Nanobody substitutions against head decoration protein D

The target is bacteriophage lambda head decoration protein D from Bilophila, possibly one domain of it: MSKIIVNTEVMGPDFSELVLHELNYEWSREVVTLAASEKELPFGLVLMREAGKYKPLTESTVSEAQKLGGDPIAVLITGLPAGESDQTGTVIRRGAILNGAALKFDASVTTLQAEAKLALSDLGIVIKE

The starting nanobody, numbered sequentially, is: QVQLVESGGGLVQAGGSLRLSCAASGSTSNIFIMGWYRQAPGKQRELVATIDIFDDTIYADSVKGRFTISRDNAKNTVYLQMNSLKPEDTAVYYCRHLYLTEYAQLYYWGQGTQVTVSS

Co-folded model of the target and the binder:
Amino acid sequence: MSKIIVNTEVMGPDFSELVLHELNYEWSREVVTLAASEKELPFGLVLMREAGKYKPLTESTVSEAQKLGGDPIAVLITGLPAGESDQTGTVIRRGAILNGAALKFDASVTTLQAEAKLALSDLGIVIKE
Amino acid sequence: QVQLVESGGGLVQAGGSLRLSCAASGSTSNIFIMGWYRQAPGKQRELVATIDIFDDTIYADSVKGRFTISRDNAKNTVYLQMNSLKPEDTAVYYCRHLYLTEYAQLYYWGQGTQVTVSS
């Protein structure tokens, strides 16, 4: 039943399960623009910035997230509904410890989740398993 | 204030092993994540492995099972044990320490050490 998945992912009842520690949440978080999405964007979703907007990280773009000086990777902490317009959301961008079991990935990310976690670690986002 | 000195690179035959070291001097109380990177000629620098303050490790798929990152807090040193080396591992290897304060992430890089794997 999609209601259970929606409640777990969209209602964000697991925020405290995702974000285990932040030294300074005023600094670790950023307000960003998310590109219009036909799907709901659940909290915990791993994102990548492209052309000034964040979109779900996909299997094909993981290598871009690993480049020094490339597009930044981040983790969504404000669940957002589907819509035809860009939206504002908040991400963990740096300086935090996250629960790896609570991270969400786009369905396309089937073989490169560890690579994505490596990119997060590179940016100062510790993934605790 | 922090200086990183890498060592342990060199020439090795395929199938061989090397151990890289990265010693940090200066203040280390704010180290949050340590990592190894590599850059082959004509390619972009890529992440190889990270280790965090809980000693949890993450590896690039290309080295998983062959490389091991570790650290010795008493010596302020991070290691990369490289086993079953392949010619594709030939690169300059860099260590990086990420320091976290309330208002900044500070990145410190080592100078790089050459690893050459001959067939």

All structures and outcomes here are computed, not measured.

Is the mutant D52M, I58R likely to bind less well? In the nanobody's CDR2, Asp52 rests against target Val126, and Ile58 against target Lys117 and Leu118. Prediction: yes, much less well than the starting design, which remains the template. No reliable pose emerges. Arginine may be repelled by Lys117, though the methionine could also be responsible.

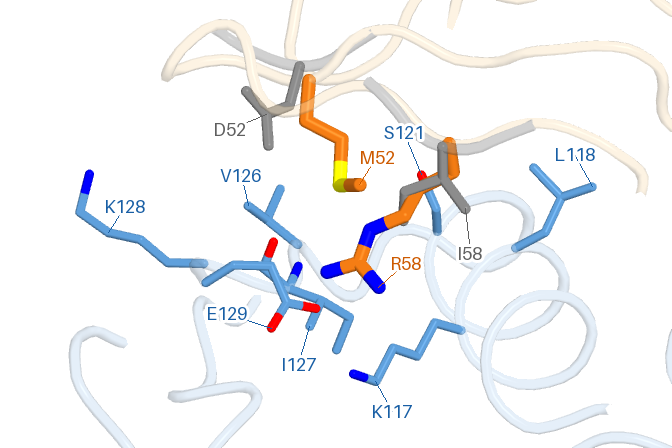
D52M and I58R laid onto the template's pose near target Lys117, Leu118 and Val126, with old side chains gray, new ones orange and target residues blue. Only one of the repeated predictions is pictured each time, with dashes for its possible hydrogen bonds; only those that persist from model to model count as bonds in the text.

Is the interaction likely to be reinforced by L100Y and E102K? In CDR3, Leu100 touches target Leu23, Trp27 and Gly95, while Glu102 touches Leu23 and hydrogen-bonds through its backbone to target Asn24. Prediction: no, severely undermined. The placement becomes uncertain, perhaps because of the bulkier ring or the charge reversal.

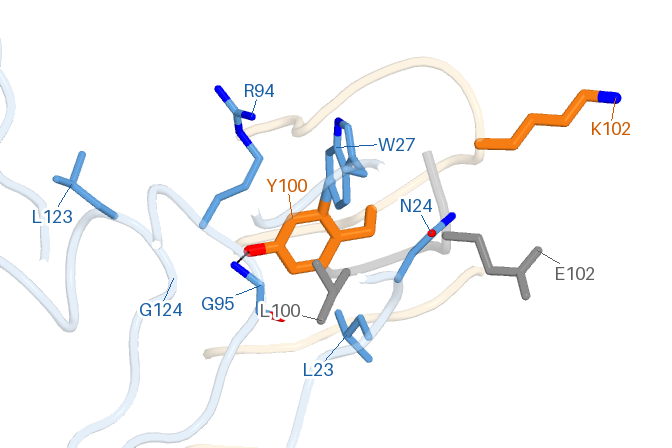
L100Y and E102K near target Leu23, Asn24, Trp27 and Gly95.

Do F32I and I33M raise, lower or preserve predicted binding? In CDR1, Phe32 lies against target Ile97 and Val126, and Ile33 against target Ser121, Gly124 and Val126. Prediction: they lower it sharply. The model finds no dependable pose. Both replacements are hydrophobic, so shape may matter here.

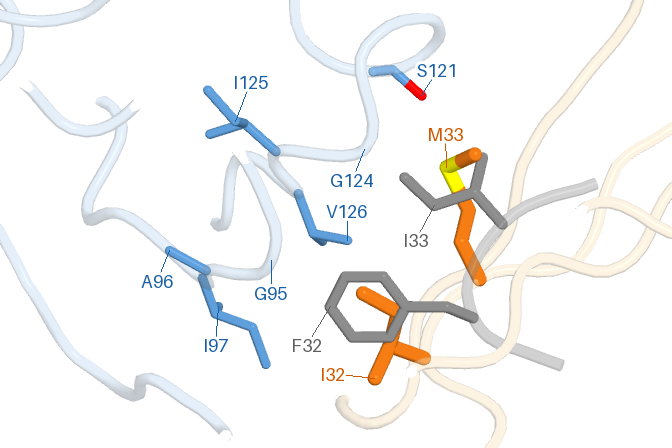
F32I and I33M near target Ile97, Ser121, Gly124 and Val126.

Is any binding penalty expected from I33T and Q105L? Ile33 covers the same target patch around Gly124, while Gln105 in CDR3 touches target Trp27 and hydrogen-bonds to the backbone of Gly95 and Leu123. Prediction: yes, a penalty. The pose is unresolved. Threonine may cover that patch poorly, or leucine may suit the nearby polar backbone badly.

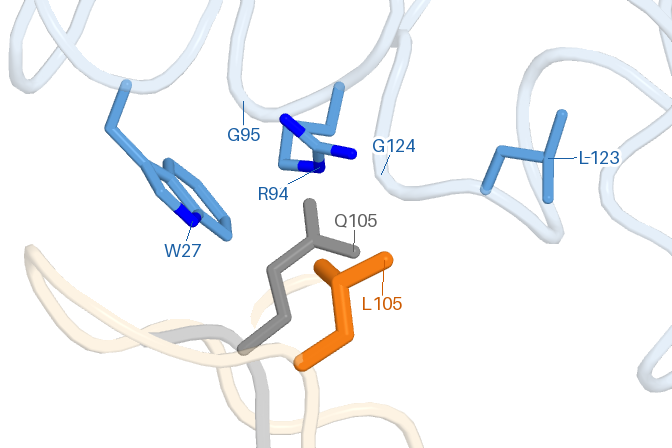
Q105L near target Trp27, Gly95 and Leu123.

Are F32V and T101I likely to harm binding? Phe32 meets target Ile97 and Val126, whereas Thr101 in CDR3 only grazes target Leu23 and Trp27. Prediction: yes, very harmful. No convincing complex forms. Removing the ring may disturb CDR1, but a contribution from Ile101 cannot be excluded.

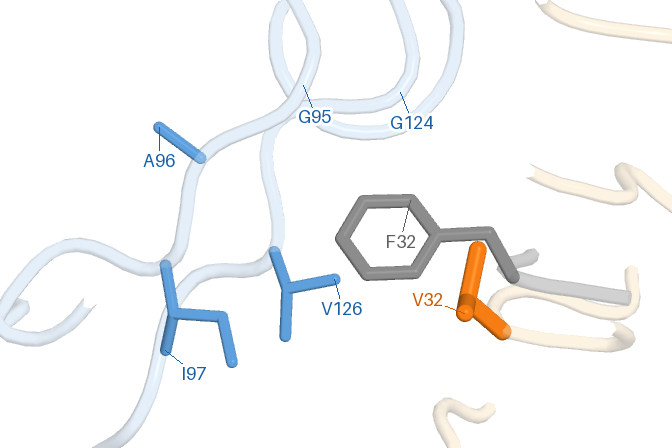
F32V near target Ile97 and Val126.

Are Y59L and R96Y likely to strengthen the interaction? Tyr59 in CDR2 brushes target Leu118, and Arg96 in CDR3 forms a salt bridge with target Asp122 and a hydrogen bond to its backbone. Prediction: no, they weaken it. The pose is uncertain, plausibly because neutral tyrosine cannot replace the charge pairing.

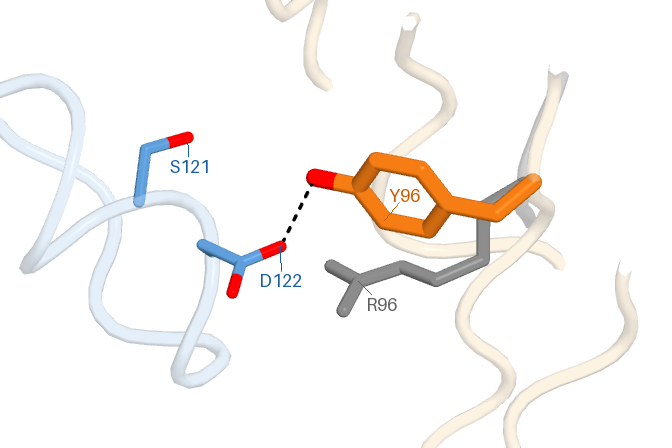
R96Y near target Ser121 and Asp122.

What do D52N and I58L do to predicted binding? Asp52 sits against target Val126, and Ile58 against target Lys117 and Leu118. Prediction: they raise it greatly, and this mutant becomes the template. Both positions keep their contacts, and Asn52 adds a hydrogen bond to the backbone of target Ile127. Nanobody Asp56 now bonds to the backbone of target Glu129, and Ile31 reaches target Leu23, while nanobody Phe32 and Arg45 lose their contacts. The amide, which can donate a hydrogen bond as aspartate cannot, may explain the gain, but its effect is not separated from the leucine's.

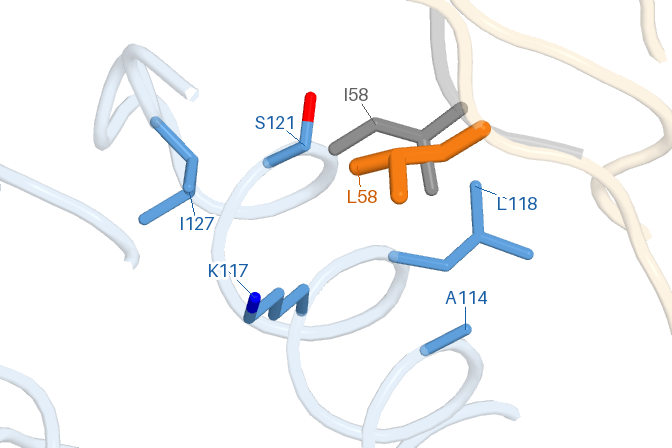
I58L near target Lys117, Leu118 and Ser121.

Do T50F and E102M carry a predicted penalty? Thr50 in CDR2 touches target Leu118 and hydrogen-bonds to target Ser121, while the backbone of Glu102 bonds to target Asn24. Prediction: yes, a heavy one. No trustworthy pose remains. Phenylalanine lacks threonine's hydroxyl and may crowd the target helix, though Met102 could share the blame.

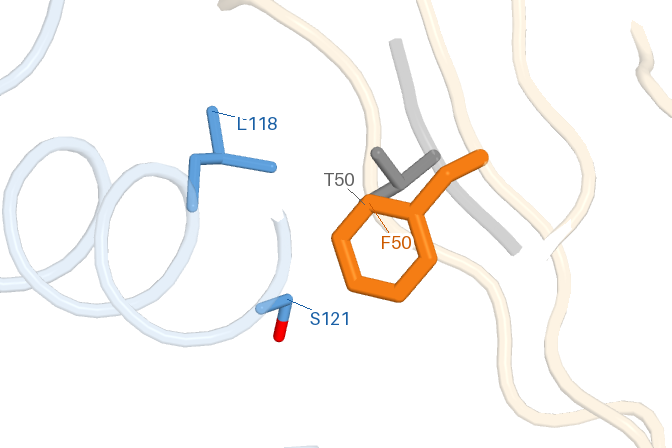
T50F near target Leu118 and Ser121.

Are T50Y and Y59D likely to be harmful? Thr50 engages target Leu118 and Ser121, and Tyr59 lightly touches target Glu115 and Leu118. Prediction: yes, seriously harmful. Tyr50 still meets Leu118 but loses the Ser121 bond, and Asp59 makes no lasting contact. Nanobody Ile33 and Leu47 also lose contacts, although Phe32 and Tyr107 gain some. A large ring at position 50 may shift how the nanobody sits.

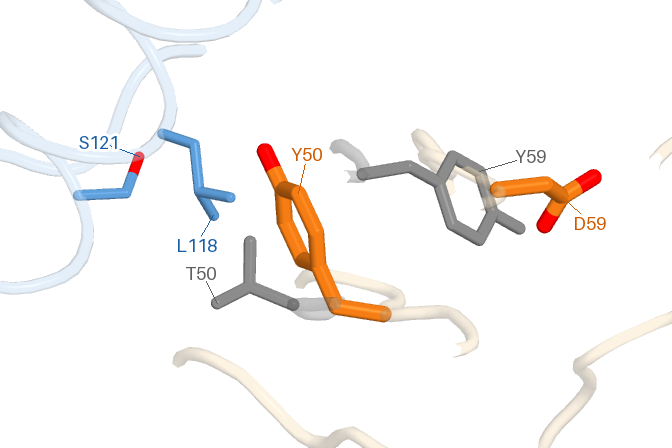
T50Y and Y59D, with target Leu118 and Ser121.

Is binding likely to be reinforced by L100F and Y103N? In CDR3, Leu100 contacts target Leu23, Gly95 and Gly124, while Tyr103 skims target Asn24 and Trp27. Prediction: no, undermined. Phe100 additionally reaches target Val126, and Asn103 hydrogen-bonds to Asn24 and, through its backbone, to Trp27. Nanobody Ile31 leaves Leu23, but the contacts do not readily explain the decline.

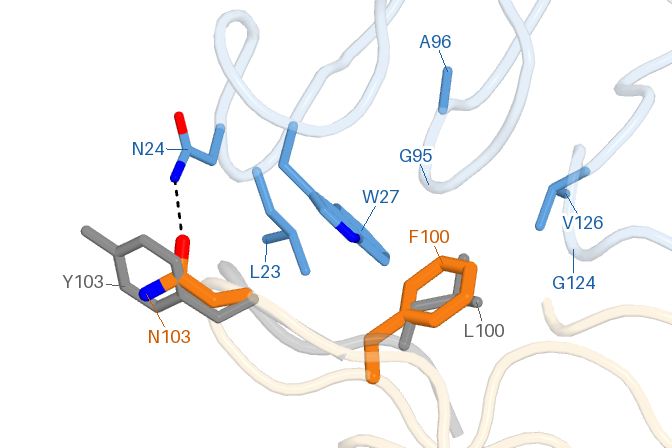
L100F and Y103N near target Leu23, Asn24, Trp27 and Val126.

Do F54Y and A104I raise, lower or preserve predicted binding? Phe54 in CDR2 lies on target Ile97, Val126 and Lys128, and Ala104 in CDR3 hardly meets target Trp27. Prediction: they lower it. The new residues have the same partners, but nanobody Leu100 and Gln105 lose hold of target Gly95. The added hydroxyl may be awkward on a largely nonpolar patch, or isoleucine may distort CDR3.

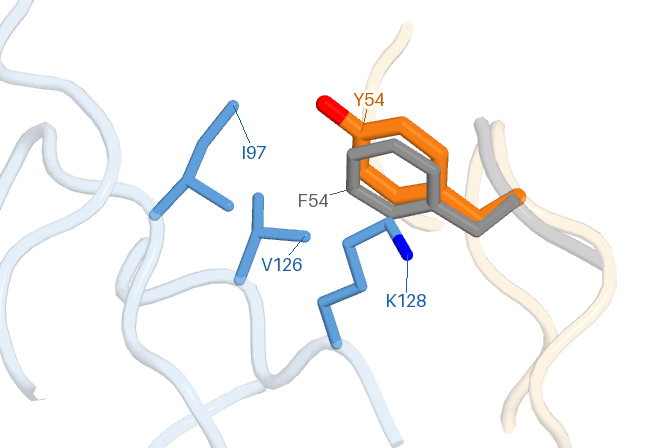
F54Y near target Ile97, Val126 and Lys128.

Is any penalty expected from Y59M and R96Y? Tyr59 is marginally in contact with target Glu115 and Leu118, and Arg96 pairs with target Asp122. Prediction: yes, a penalty. Met59 stays peripheral, and Tyr96 only grazes Asp122. A new bond from nanobody Tyr107 to the Asp122 backbone apparently cannot make up for arginine's lost salt bridge and hydrogen bond.

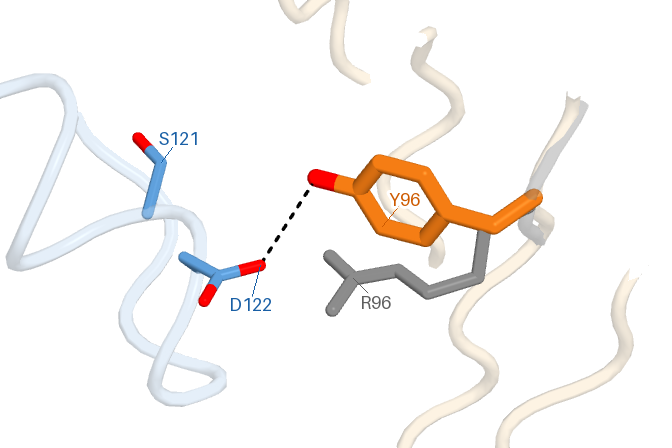
R96Y beside target Ser121 and Asp122.

Are E102V and A104W likely to hurt binding? Glu102 bonds through its backbone to target Asn24, and Ala104 sits at the edge of target Trp27. Prediction: yes, badly. Val102 keeps the bond and touches target Leu23, while Trp104 remains marginal. Nanobody Leu100 and Gln105 detach from target Gly95, suggesting a shifted loop, but the contacts do not account for so large a drop.

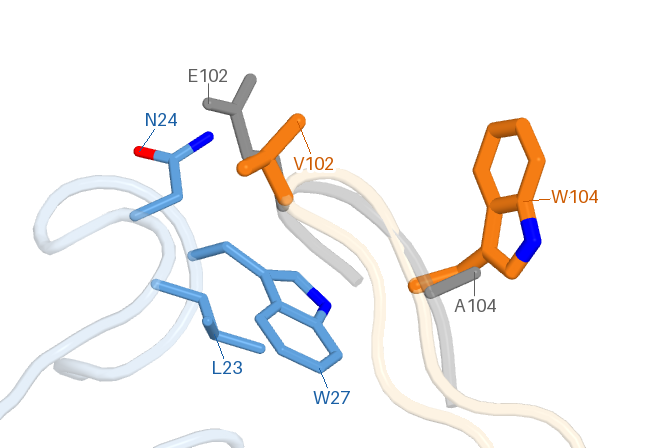
E102V and A104W near target Leu23, Asn24 and Trp27.

Are I31F and L58D likely to reinforce the interaction? Ile31 in CDR1 touches target Leu23, and Leu58 lies against target Lys117 and Leu118. Prediction: no, they undermine it. Phe31 extends to target Ile97 and Val126, while nanobody Leu100 loses Leu23 and Gly95. Asp58 keeps its neighbours but sits close to target Glu129. Repulsion between those acids is a plausible cause, as is crowding by the new ring.

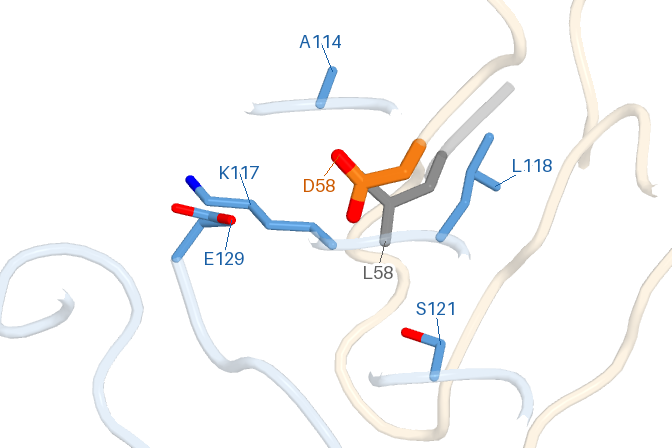
L58D near target Lys117, Leu118 and Glu129.

Which way do L100R and E102R move predicted binding? Leu100 rests on target Leu23, Gly95 and Gly124, and Glu102 makes its backbone bond to target Asn24. Prediction: steeply down. The model cannot place the nanobody reliably. Long, positive side chains may fit this mostly uncharged surface poorly.

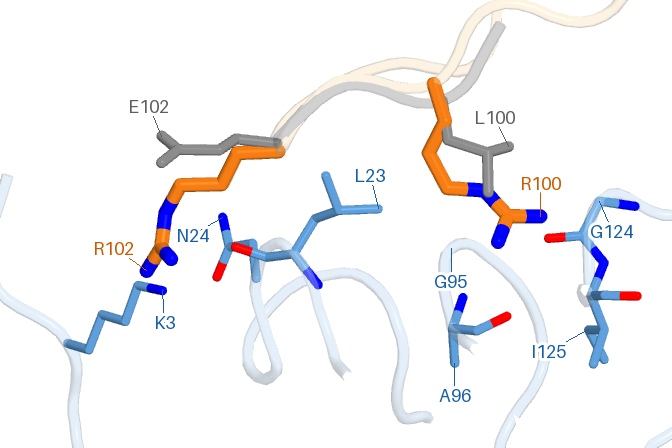
L100R and E102R laid onto the template's pose near target Leu23, Asn24, Gly95 and Gly124.

Is there a predicted penalty from Y103V and Q105E? Tyr103 skims target Asn24 and Trp27, while Gln105 touches Trp27 and bonds to the backbone of target Gly95 and Leu123. Prediction: none; it is a bonus, and this mutant becomes the template. Val103 only brushes Trp27, and Glu105 stays against it without the backbone bonds. Nanobody Thr50 now also rests against target Ser121, while Leu100 leaves Gly95. These changes do not clearly explain the gain, and neither substitution can be credited alone.

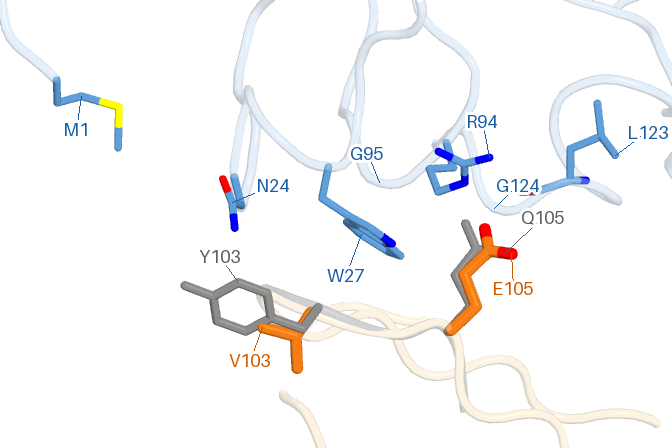
Y103V and Q105E near target Asn24, Trp27, Gly95 and Leu123.

Are I31E and D56Y likely to be harmful? Ile31 contacts target Leu23, and Asp56 in CDR2 lies against target Glu129 and hydrogen-bonds to its backbone. Prediction: yes, very harmful. No credible pose is found. Glutamate may suit the leucine contact poorly, and tyrosine may fail to reproduce the backbone bond.

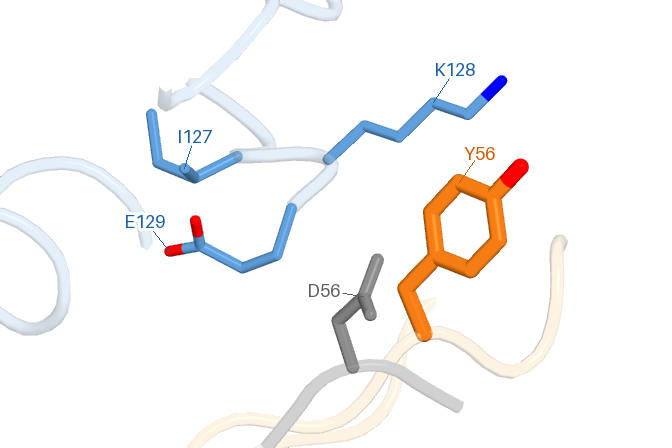
D56Y near target Ile127, Lys128 and Glu129.

The best design carries D52N, I58L, Y103V and Q105E. It has a confidently modelled interface and is predicted to bind far better than the start: QVQLVESGGGLVQAGGSLRLSCAASGSTSNIFIMGWYRQAPGKQRELVATINIFDDTLYADSVKGRFTISRDNAKNTVYLQMNSLKPEDTAVYYCRHLYLTEVAELYYWGQGTQVTVSS

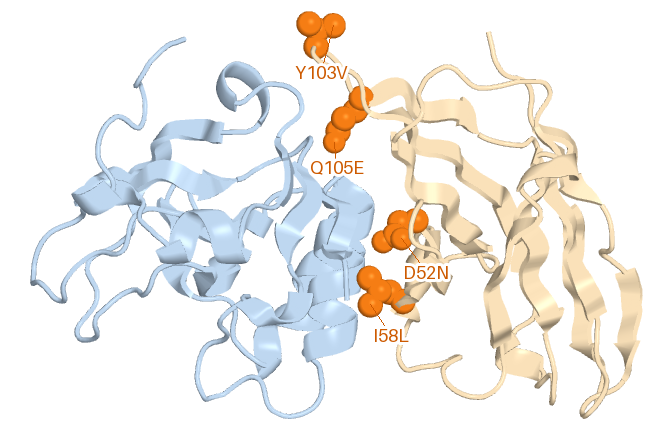
The final complex, with the target pale blue, the nanobody pale orange and side chains that differ from the start as orange spheres.

Along the target helix bearing Lys117, Leu118, Ser121 and Asp122, the predictions favor a small hydroxyl side chain at nanobody position 50, leucine at 58 and arginine at 96. The framework supports these through Tyr37 and Leu47 at target Asp122, and through Lys64 pairing with target Glu115. On the target stretch from Gly124 to Glu129, they favor nonpolar cover from nanobody Ile33 and Phe54, with Asn52 and Asp56 bonding to the backbone. Near target Leu23, Asn24 and Trp27, they favor aliphatic residues at nanobody positions 31 and 100, retention of Glu102, and Val103 together with Glu105.

The predictions argue against rings at 50 or 96, charges at 31 or 58, smaller residues at 32, and extra bulk at 100 or 104. Because every mutant pairs its substitutions, these preferences are inferences, and added contacts alone do not guarantee better predicted binding.